# Fitting a minibinder to the helices of EzrA

The surface this binder covers is a long, mostly helical stretch of EzrA, the septation ring formation regulator from Streptococcus. Leucines, valines and tyrosines run down it, with acidic side chains alongside. A 63-residue minibinder lays two helices against it.

Target sequence: MVREISRKVDHLEAVIKKYKAELDTLEDDYNFQRRQLEEAAFDLDDLNRSLNDYYEETYEEVAADLRQQEEDTSEAFMVLNNLIAEYMDATELSYQKERQHLDDKQEELFQAYQKERIGTEDAIDDCLAQRKRLLAF

Starting binder: MSESEKSQFLYVFRRILRTAYRRFRNKDGLDRFYFVFDLTIDSARALGFDEDEIIDLIRKVFE

Co-folded model of the target and the binder:
């Protein structure tokens, strides 16, 4: 009786220790994957910024050159304006689509993490309740 | 499309592509260059430039 209770308590404590180690691994894996998604989002923001900086700088440079020409440049200004507007629109569409995709992945990762964390915490709580019952006798 | 209009369009295309290449020619920027490049070539086709004219534009950008 006492020796059997002692063995059952030792088993529960080993299982609790294993679940707590699993929680630590889950946290580390979640944090690693979350940081990878955050880095991808930063890289996407940098890509978007560098393209828009290019559009602004190129517009100013080419427009300045066109204003200094003696010939009629009205058609060149028209195509420059149209191209830059088209590039900005295409860049914004691509950015919003990919940004939404990354945001969805981040939410999906968080929800999967929360589900696994709660499941493991519940298992620990069950083990603790069983141990408490054994030690009360 | 007049020869003056065509010349003005080609000047702008060349300037856009050369500035993109200059800014994005390193390995980390090459995808940015191709994004601008593809949009520019598509626009040239939509405006009625033929394949020989487009090939000549591309050659002059990389001279």
């Amino acid at each position: 009786m006492v020796r059997e209770i002692s063995r059952k308590v030792d088993h529960l404590e080993a299982v609790i220790k294993k679940y707590k180690a699993e929680l630590d691994t889950l946290e580390d894996d979640y944090n690693f994957q979350r940081r990878q998604l955050e880095e991808a989002a930063f890289d996407l923001d940098d890509l978007n910024r560098s393209l828009n900086d290019y559009y602004e700088e190129t517009y100013e440079e080419v427009a300045a050159d066109l204003r200094q020409q003696e010939e009629d440049t009205s058609e060149a200004f028209m195509v420059l304006n149209n191209l830059i507007a088209e590039y900005m629109d295409a860049t914004e569409l691509s950015y919003q689509k990919e940004r939404q995709h990354l945001d969805d992945k981040q939410e999906e990762l968080f929800q999967a993490y929360q589900k696994e964390r709660i499941g493991t915490e519940d298992a620990i709580d069950d083990c603790l309740a069983q141990r408490k019952r054994l030690l009360a006798f | 499309m007049s020869e003056s209009e065509k010349s003005q369009f080609l000047y702008v295309f060349r300037r856009i592509l050369r500035t993109a290449y200059r800014r994005f020619r390193n390995k980390d920027g090459l995808d940015r260059f191709y994004f601008v490049f593809d949009l520019t070539i598509d626009s040239a086709r939509a405006l009625g430039f033929d394949e020989d004219e487009i090939i000549d534009l591309i050659r002059k950008v990389f001279e």

Every structure here is computed, and every effect on binding is a prediction, with nothing measured. Each variant makes its substitutions in the binder and is compared with the running best, which begins as the starting design.

## E5Y and A20G

Problem: Do E5Y and A20G bring about stronger predicted binding than that of the running best?

Solution: No, predicted binding about matches it. On the first helix, Y5 removes a like-charge pairing with the target's E75 and also reaches V79. G20, lacking alanine's methyl group, only grazes the target's Y54. The changes may cancel, or both may be minor. Neither is kept.

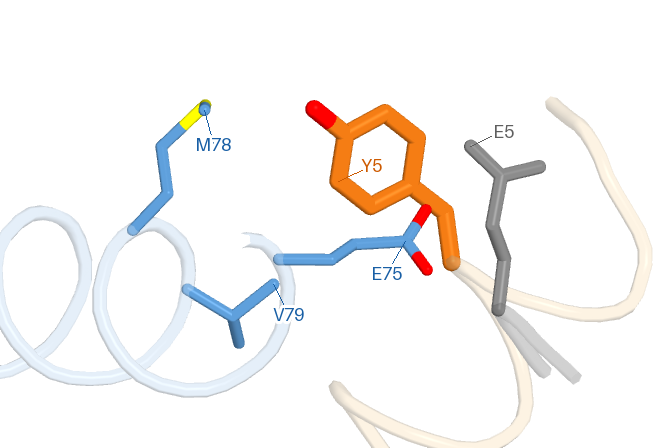
E5Y beside the target's E75, M78 and V79, with the old side chain gray, the new one orange and target residues blue. Only one of the repeated predictions is pictured each time, with dashes for its possible hydrogen bonds; the description keeps to bonds found in a majority of the models.

## Y11F and V36P

Problem: Is the Y11F, V36P variant predicted to be a poorer binder?

Solution: Yes, a much poorer one. Residue 11 loses its hydroxyl and shifts from the target's L66 to D65. In the second helix, V36 rests against the target's Y54, while P36 only brushes Y87. Proline lacks the backbone NH a helix needs, making it a plausible but unproven culprit.

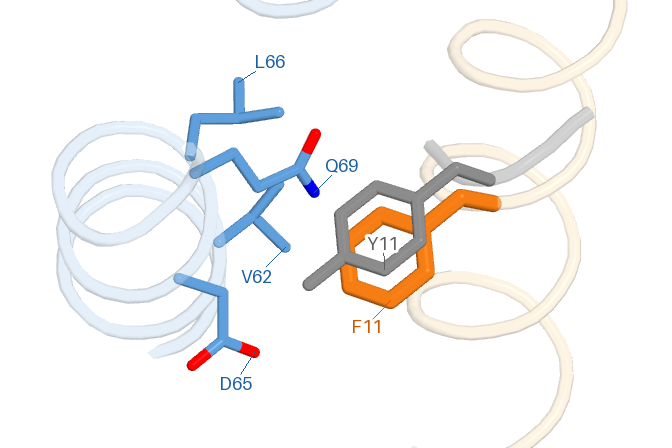
Y11F with the target's V62, D65, L66 and Q69.

## F9L and F35W

Problem: With F9L and F35W, would the modelled complex be more or less stable?

Solution: Less stable. F9 lies across the target's E75, M78 and V79, but the smaller leucine reaches only V79. W35 keeps the phenylalanine's contacts with the target's L51, A90 and T91, adds S94, and hydrogen bonds to Y55 and T91. Those extra contacts do not guarantee a better design.

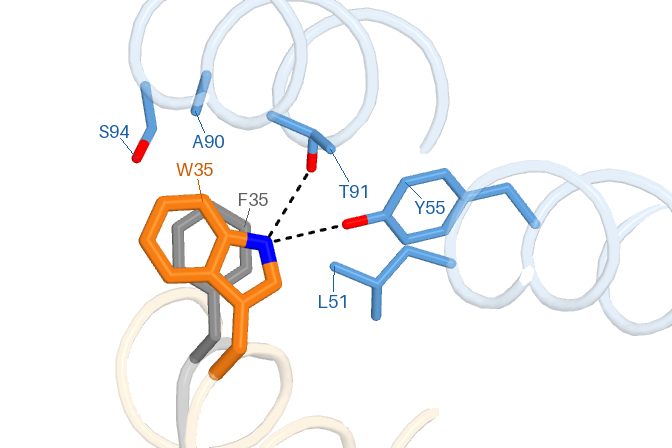
F35W among the target's L51, Y55, A90, T91 and S94.

## V12N, A20M and F24W

Problem: Do V12N, A20M and F24W strengthen or weaken the predicted complex?

Solution: They weaken it severely in the model, leaving no reliable pose to inspect. V12 normally sits against the target's A76, V79 and L80, a greasy spot for a polar asparagine. A20 and F24 both touch the target's Y54, so enlarging them together may crowd it.

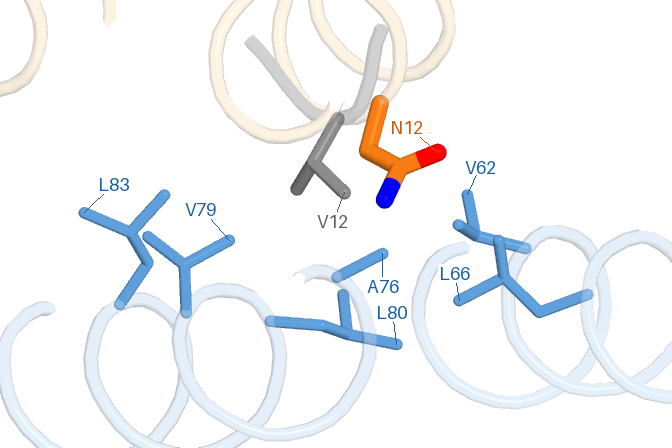
V12N, overlaid on the running best's pose, with the target's A76, V79, L80 and L83.

## Q8R, Y11F and R23E

Problem: Are Q8R, Y11F and R23E expected to tighten binding?

Solution: No, predicted binding weakens sharply. R8 forms a salt bridge with the target's E75 but gives up glutamine's hydrogen bonds to the backbone of E75 and A76. F11 stays on the target's L66. E23 turns a salt bridge with the target's E57 into a likely repulsion, and loses its contact with Y54.

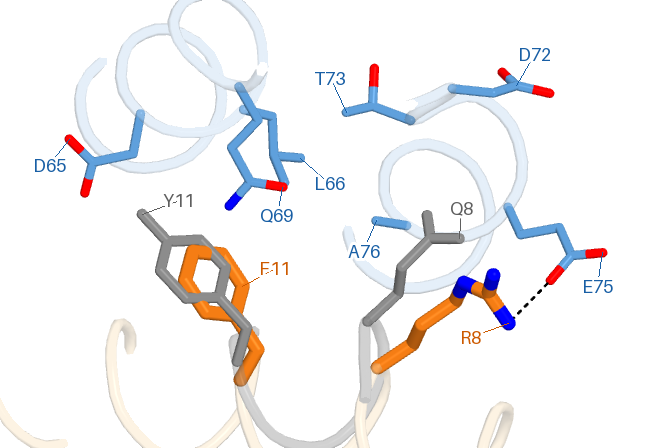
Q8R and Y11F near the target's L66, T73, E75 and A76.

## V12M and R32W

Problem: Does the model make the V12M, R32W variant a poorer binder?

Solution: Yes, far poorer, and it cannot place the binder with confidence. Methionine is nonpolar like V12 but longer, and may not fit against the target's A76, V79 and L80. On the second helix, a bulky tryptophan replaces R32, which pairs with the target's D46, hydrogen bonds to S50 and leans on L47 and L51. Either could be responsible.

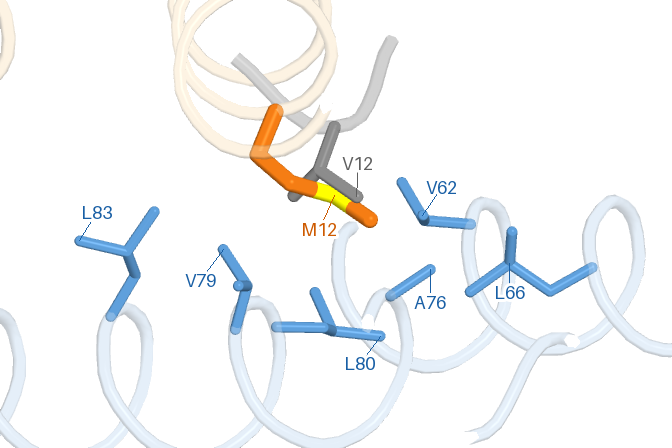
V12M with the target's L66, A76, V79, L80 and L83.

## F9W, R15E and R22H

Problem: If F9W, R15E and R22H went in, would predicted stability rise or fall?

Solution: It stays about level, so the starting design stands. W9 keeps the target's V79 and trades E75 and M78 for L83. E15 loses salt bridges to the target's E61 and D65, and H22 loses another to E61. Either these bridges are worth little, as exposed ones often are, or the new packing compensates.

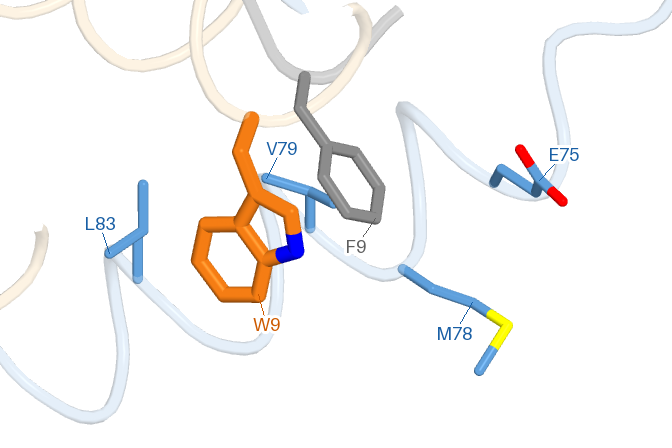
F9W beside the target's E75, M78, V79 and L83.

## A20E and F24M

Problem: Do A20E and F24M strengthen or weaken the modelled complex?

Solution: They weaken the modelled complex greatly, and no dependable pose emerges. Glutamate brings bulk and charge to where a methyl group meets the target's Y54. Methionine removes the ring that covers the target's S50, L51 and Y54. Since glycine is tolerated at 20, that position may simply need to stay small.

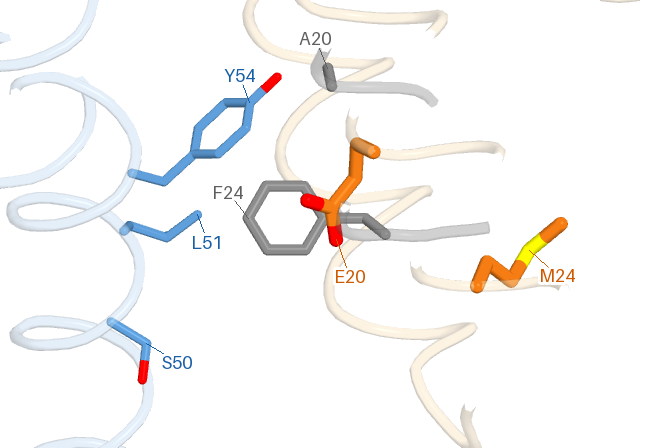
F24M and A20E with the target's S50, L51 and Y54.

## R22V and V36L

Problem: Do R22V and V36L bring about stronger predicted binding?

Solution: No, predicted binding weakens. V22 drops the salt bridge to the target's E61, while L36 extends from the target's Y54 to Y55 and Y87. An earlier variant loses that bridge with no net cost, so the contacts offer no clear explanation. Leucine could be too large, or valine could suit the helix poorly.

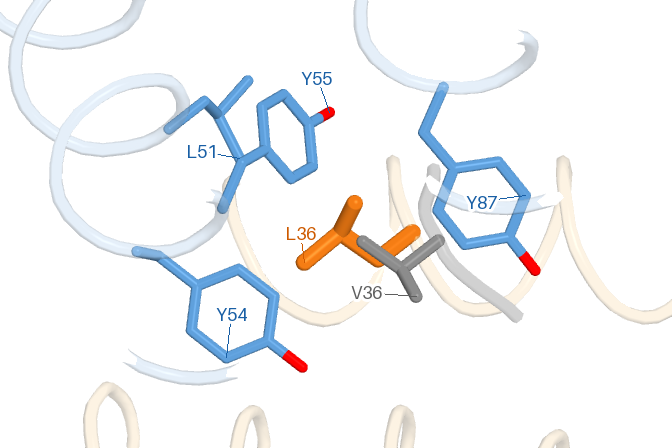
V36L among the target's L51, Y54, Y55 and Y87.

## I16E, R23Y and F35I

Problem: Is the I16E, R23Y, F35I variant expected to be a poorer binder?

Solution: Yes, it is predicted to be poorer. E16 gains hydrogen bonds to the target's Y54 and T58, but leaves Y87 and puts a charge beside L83. Y23 lies against the target's Y54 and E57 without a salt bridge. I35 touches the target's L47 and L51 but no longer A90 or T91. The new polar bonds may not repay the cost of burying a charge.

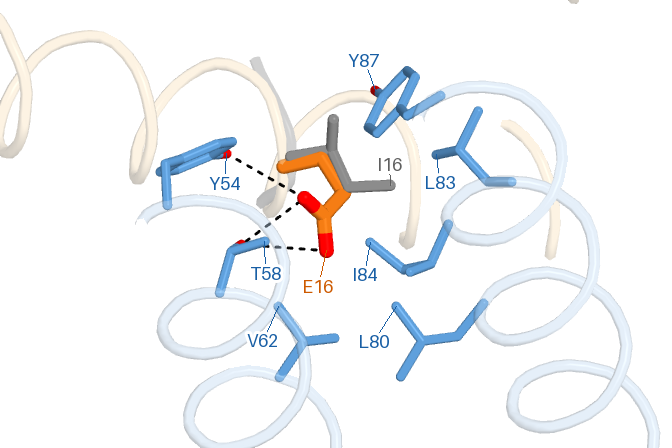
I16E with the target's Y54, T58, L83 and Y87.

## E5L, Q8L and F9I

Problem: Would E5L, Q8L and F9I make the computed complex more or less stable?

Solution: Much less stable. L5 still touches the target's E75, but L8 loses its hydrogen bonds and moves toward Q69, and I9 retains only V79. The binder's V12 also slides from the target's A76 and V79 to V62 and L66, suggesting that the greasier helix sits differently.

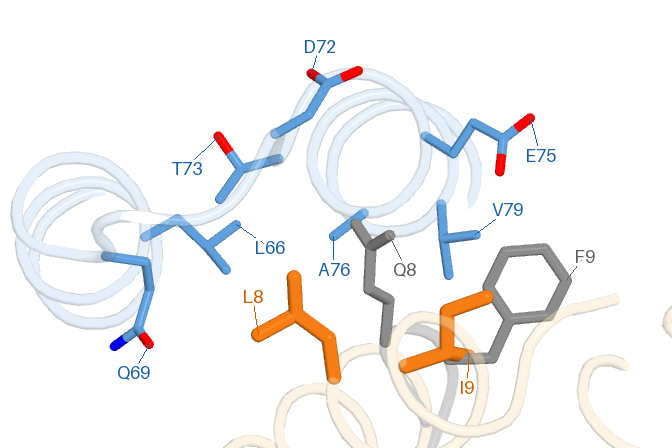
Q8L and F9I near the target's Q69, T73, E75, A76 and V79.

## Y11N, F24Y and R32K

Problem: Do Y11N, F24Y and R32K strengthen or weaken predicted binding?

Solution: They weaken the prediction considerably. N11 loses the target's L66 and finds no lasting partner. Y24 hydrogen bonds to the target's S50 but lets go of L51. K32 also leaves L51, along with arginine's bonds to D46 and S50. Uncovering those two target leucines may be the cost.

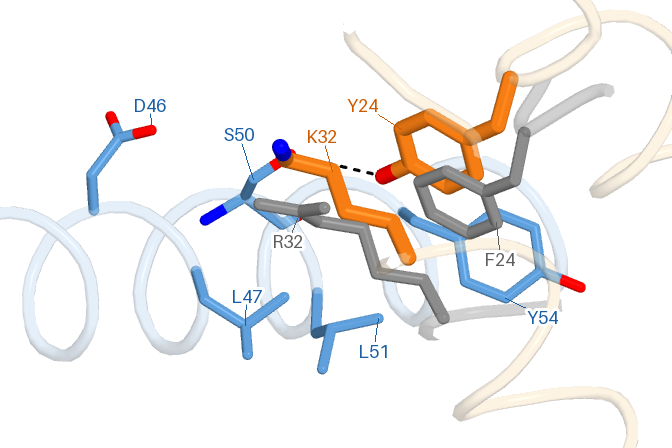
R32K and F24Y beside the target's D46, L47, S50, L51 and Y54.

## F9W, V12L and V36A

Problem: Are F9W, V12L and V36A predicted to improve on the running best?

Solution: No, predicted binding falls steeply and the pose becomes uncertain. W9 has already appeared without net harm, so suspicion falls on the others. Leucine may overfill V12's place against the target's A76, V79 and L80, while alanine at 36 offers less surface to the target's Y54.

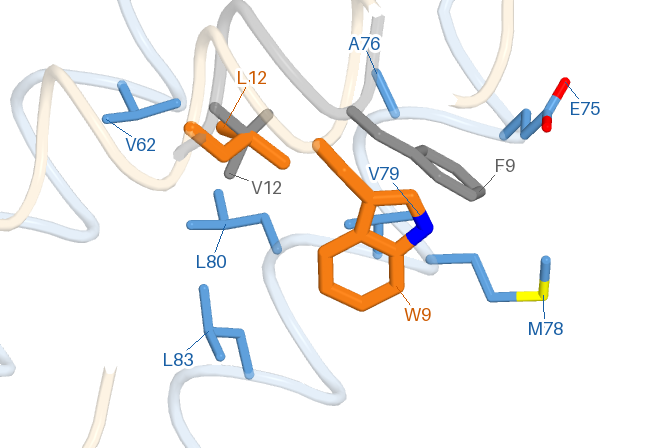
V12L and F9W with the target's A76, M78, V79, L80 and L83.

## V12T, L39E and T40K

Problem: Is the V12T, L39E, T40K variant modelled as a poorer binder?

Solution: Yes, drastically so, with no trustworthy pose. Threonine matches valine's shape but brings a hydroxyl to a nonpolar patch. E39 puts a charge where leucine meets the target's Y87 and A90, and K40 replaces a hydrogen bond partner of that same Y87. Any of these could contribute.

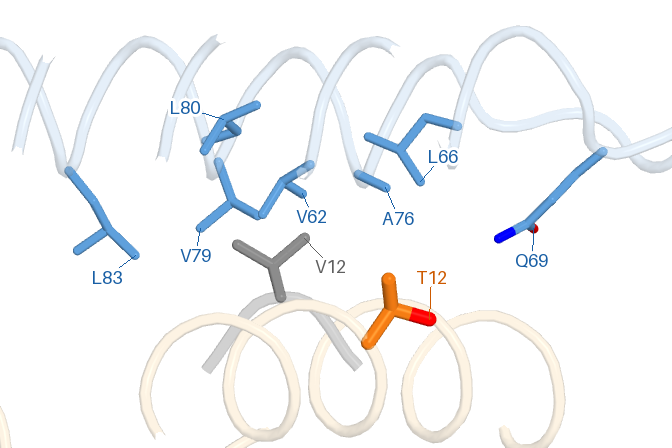
V12T, superimposed on the running best's pose, with the target's A76, V79, L80 and L83.

## R23Q and F24W

Problem: With R23Q and F24W, is the complex expected to be more or less stable?

Solution: Less stable. Q23 loses the salt bridge to the target's E57 and hardly reaches Y54. W24 holds the target's L51 and Y54 but loses S50. The larger ring apparently cannot make up for the lost arginine, and may itself fit less well.

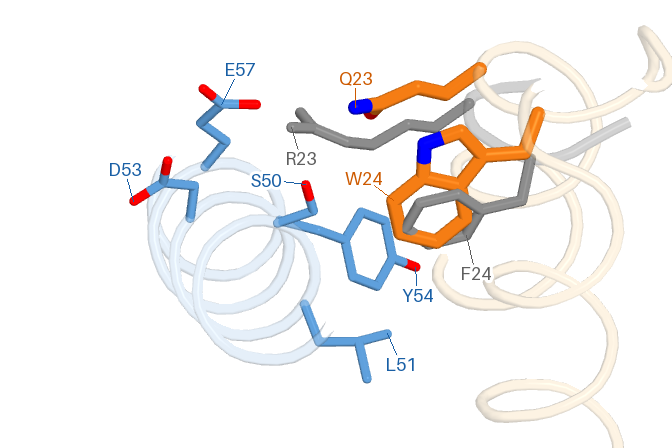
F24W and R23Q near the target's S50, L51, Y54 and E57.

## R15Q and R32E

Problem: Do R15Q and R32E strengthen or weaken the predicted complex?

Solution: They strengthen it in the model, and this variant becomes the running best. Q15 exchanges salt bridges with the target's E61 and D65 for packing against V62. E32 gives up the bridge to the target's D46 but keeps L47, L51 and the hydrogen bond to S50.

The binder's F9 and V12 also reach the target's L83, though that happens in variants that fare no better. The contacts do not fully explain the gain, but these arginines appear dispensable despite their acidic partners.

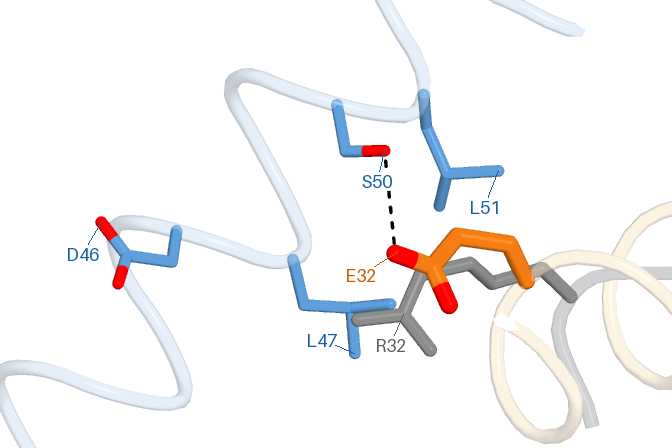
R32E with the target's D46, L47, S50 and L51.

## Q15F, R22Y and R23T

Problem: Do Q15F, R22Y and R23T bring about stronger predicted binding than the new running best?

Solution: No, predicted binding is comparable, and they are not kept. F15 spreads across the target's E61, V62 and D65. Y22 loses the bridge to E61, and T23 loses the one to E57 while still touching Y54. Broader packing may offset the missing charge pairs.

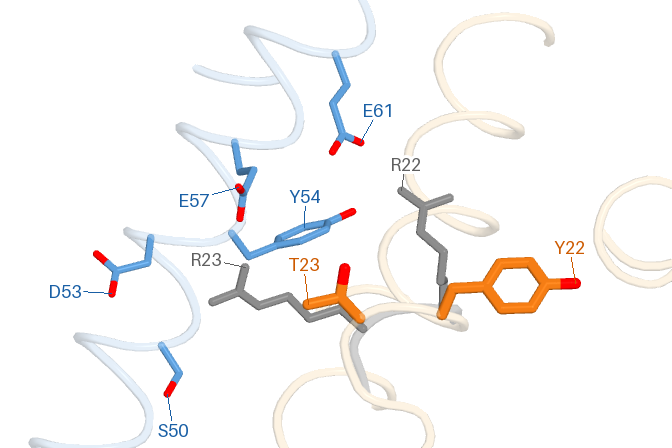
R23T and R22Y beside the target's Y54, E57 and E61.

## E5D and E32L

Problem: Is the E5D, E32L variant a poorer binder in the model?

Solution: No, it is predicted to be equivalent, so the running best stays. D5 remains beside the target's like-charged E75 but loses a backbone hydrogen bond. L32 covers the target's L47 and L51 without bonding to S50. This suggests that covering the leucines matters more at 32 than carrying a charge.

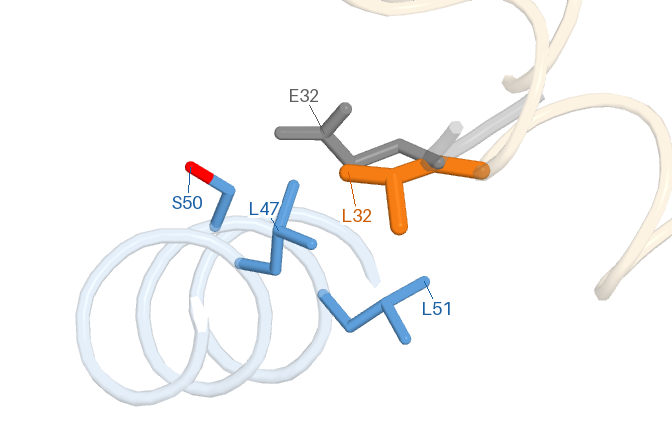
E32L against the target's L47, S50 and L51.

## T19I, L39F and S43T

Problem: If T19I, L39F and S43T went in, would the modelled complex be more or less stable?

Solution: More stable, and all three are carried forward. I19 swaps hydrogen bonds to the target's Y54 and T58 for packing against Y54, T58 and E61. F39 keeps leucine's contacts with the target's Y87 and A90 and adds E86. T43 loses serine's hydrogen bond to E86 and only skims the surface. Greater nonpolar coverage plausibly outweighs the lost bonds, though no single substitution can take the credit.

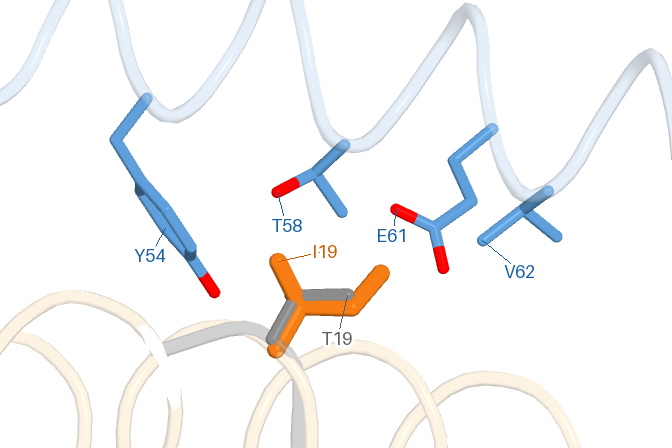
T19I with the target's Y54, T58, E61 and V62.

## The resulting design

The best design overall carries R15Q, T19I, R32E, L39F and S43T. It is predicted to bind far better than the starting design, with a confidently modelled interface.

Final binder: MSESEKSQFLYVFRQILRIAYRRFRNKDGLDEFYFVFDFTIDTARALGFDEDEIIDLIRKVFE

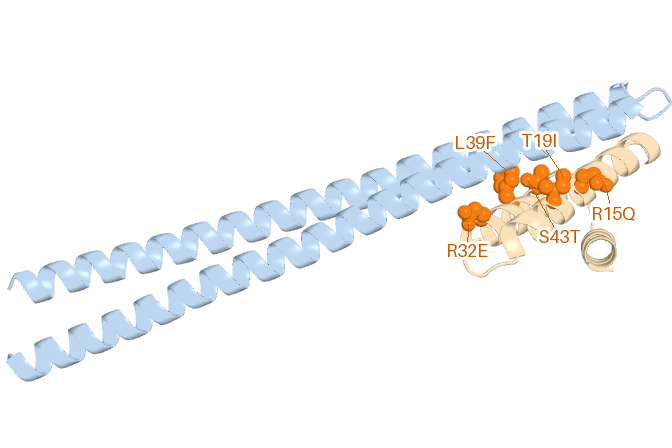
The whole final complex, with the target pale blue, the binder pale orange and side chains that differ from the start as orange spheres.

## What the predictions favor on EzrA

Substitutions always come in groups here, so each preference is an inference. The predictions favor a largely nonpolar core. On the first helix, V12 sits on the target's V79, L80 and L83, and every variant replacing it loses a reliable pose. An aromatic at 9 covers the target's V79, Y11 covers L66, and I16 meets Y87. Around the target's Y54, the favored set is isoleucine at 19, a small residue at 20, phenylalanine at 24 and valine at 36.

On the second helix, the predictions favor F35 against the target's L51, A90 and T91, and F39 and T40 beside Y87. Position 32 accepts glutamate or leucine, both covering the target's L47 and L51. Positions 5, 15 and 22 look more permissive.

The predictions argue against charges at 16, 20 or 39, an acid at 23 facing the target's E57, and proline in the second helix. They give little reason to chase salt bridges or hydrogen bonds for their own sake. Despite its many acidic residues, this surface appears to reward well-fitted packing most.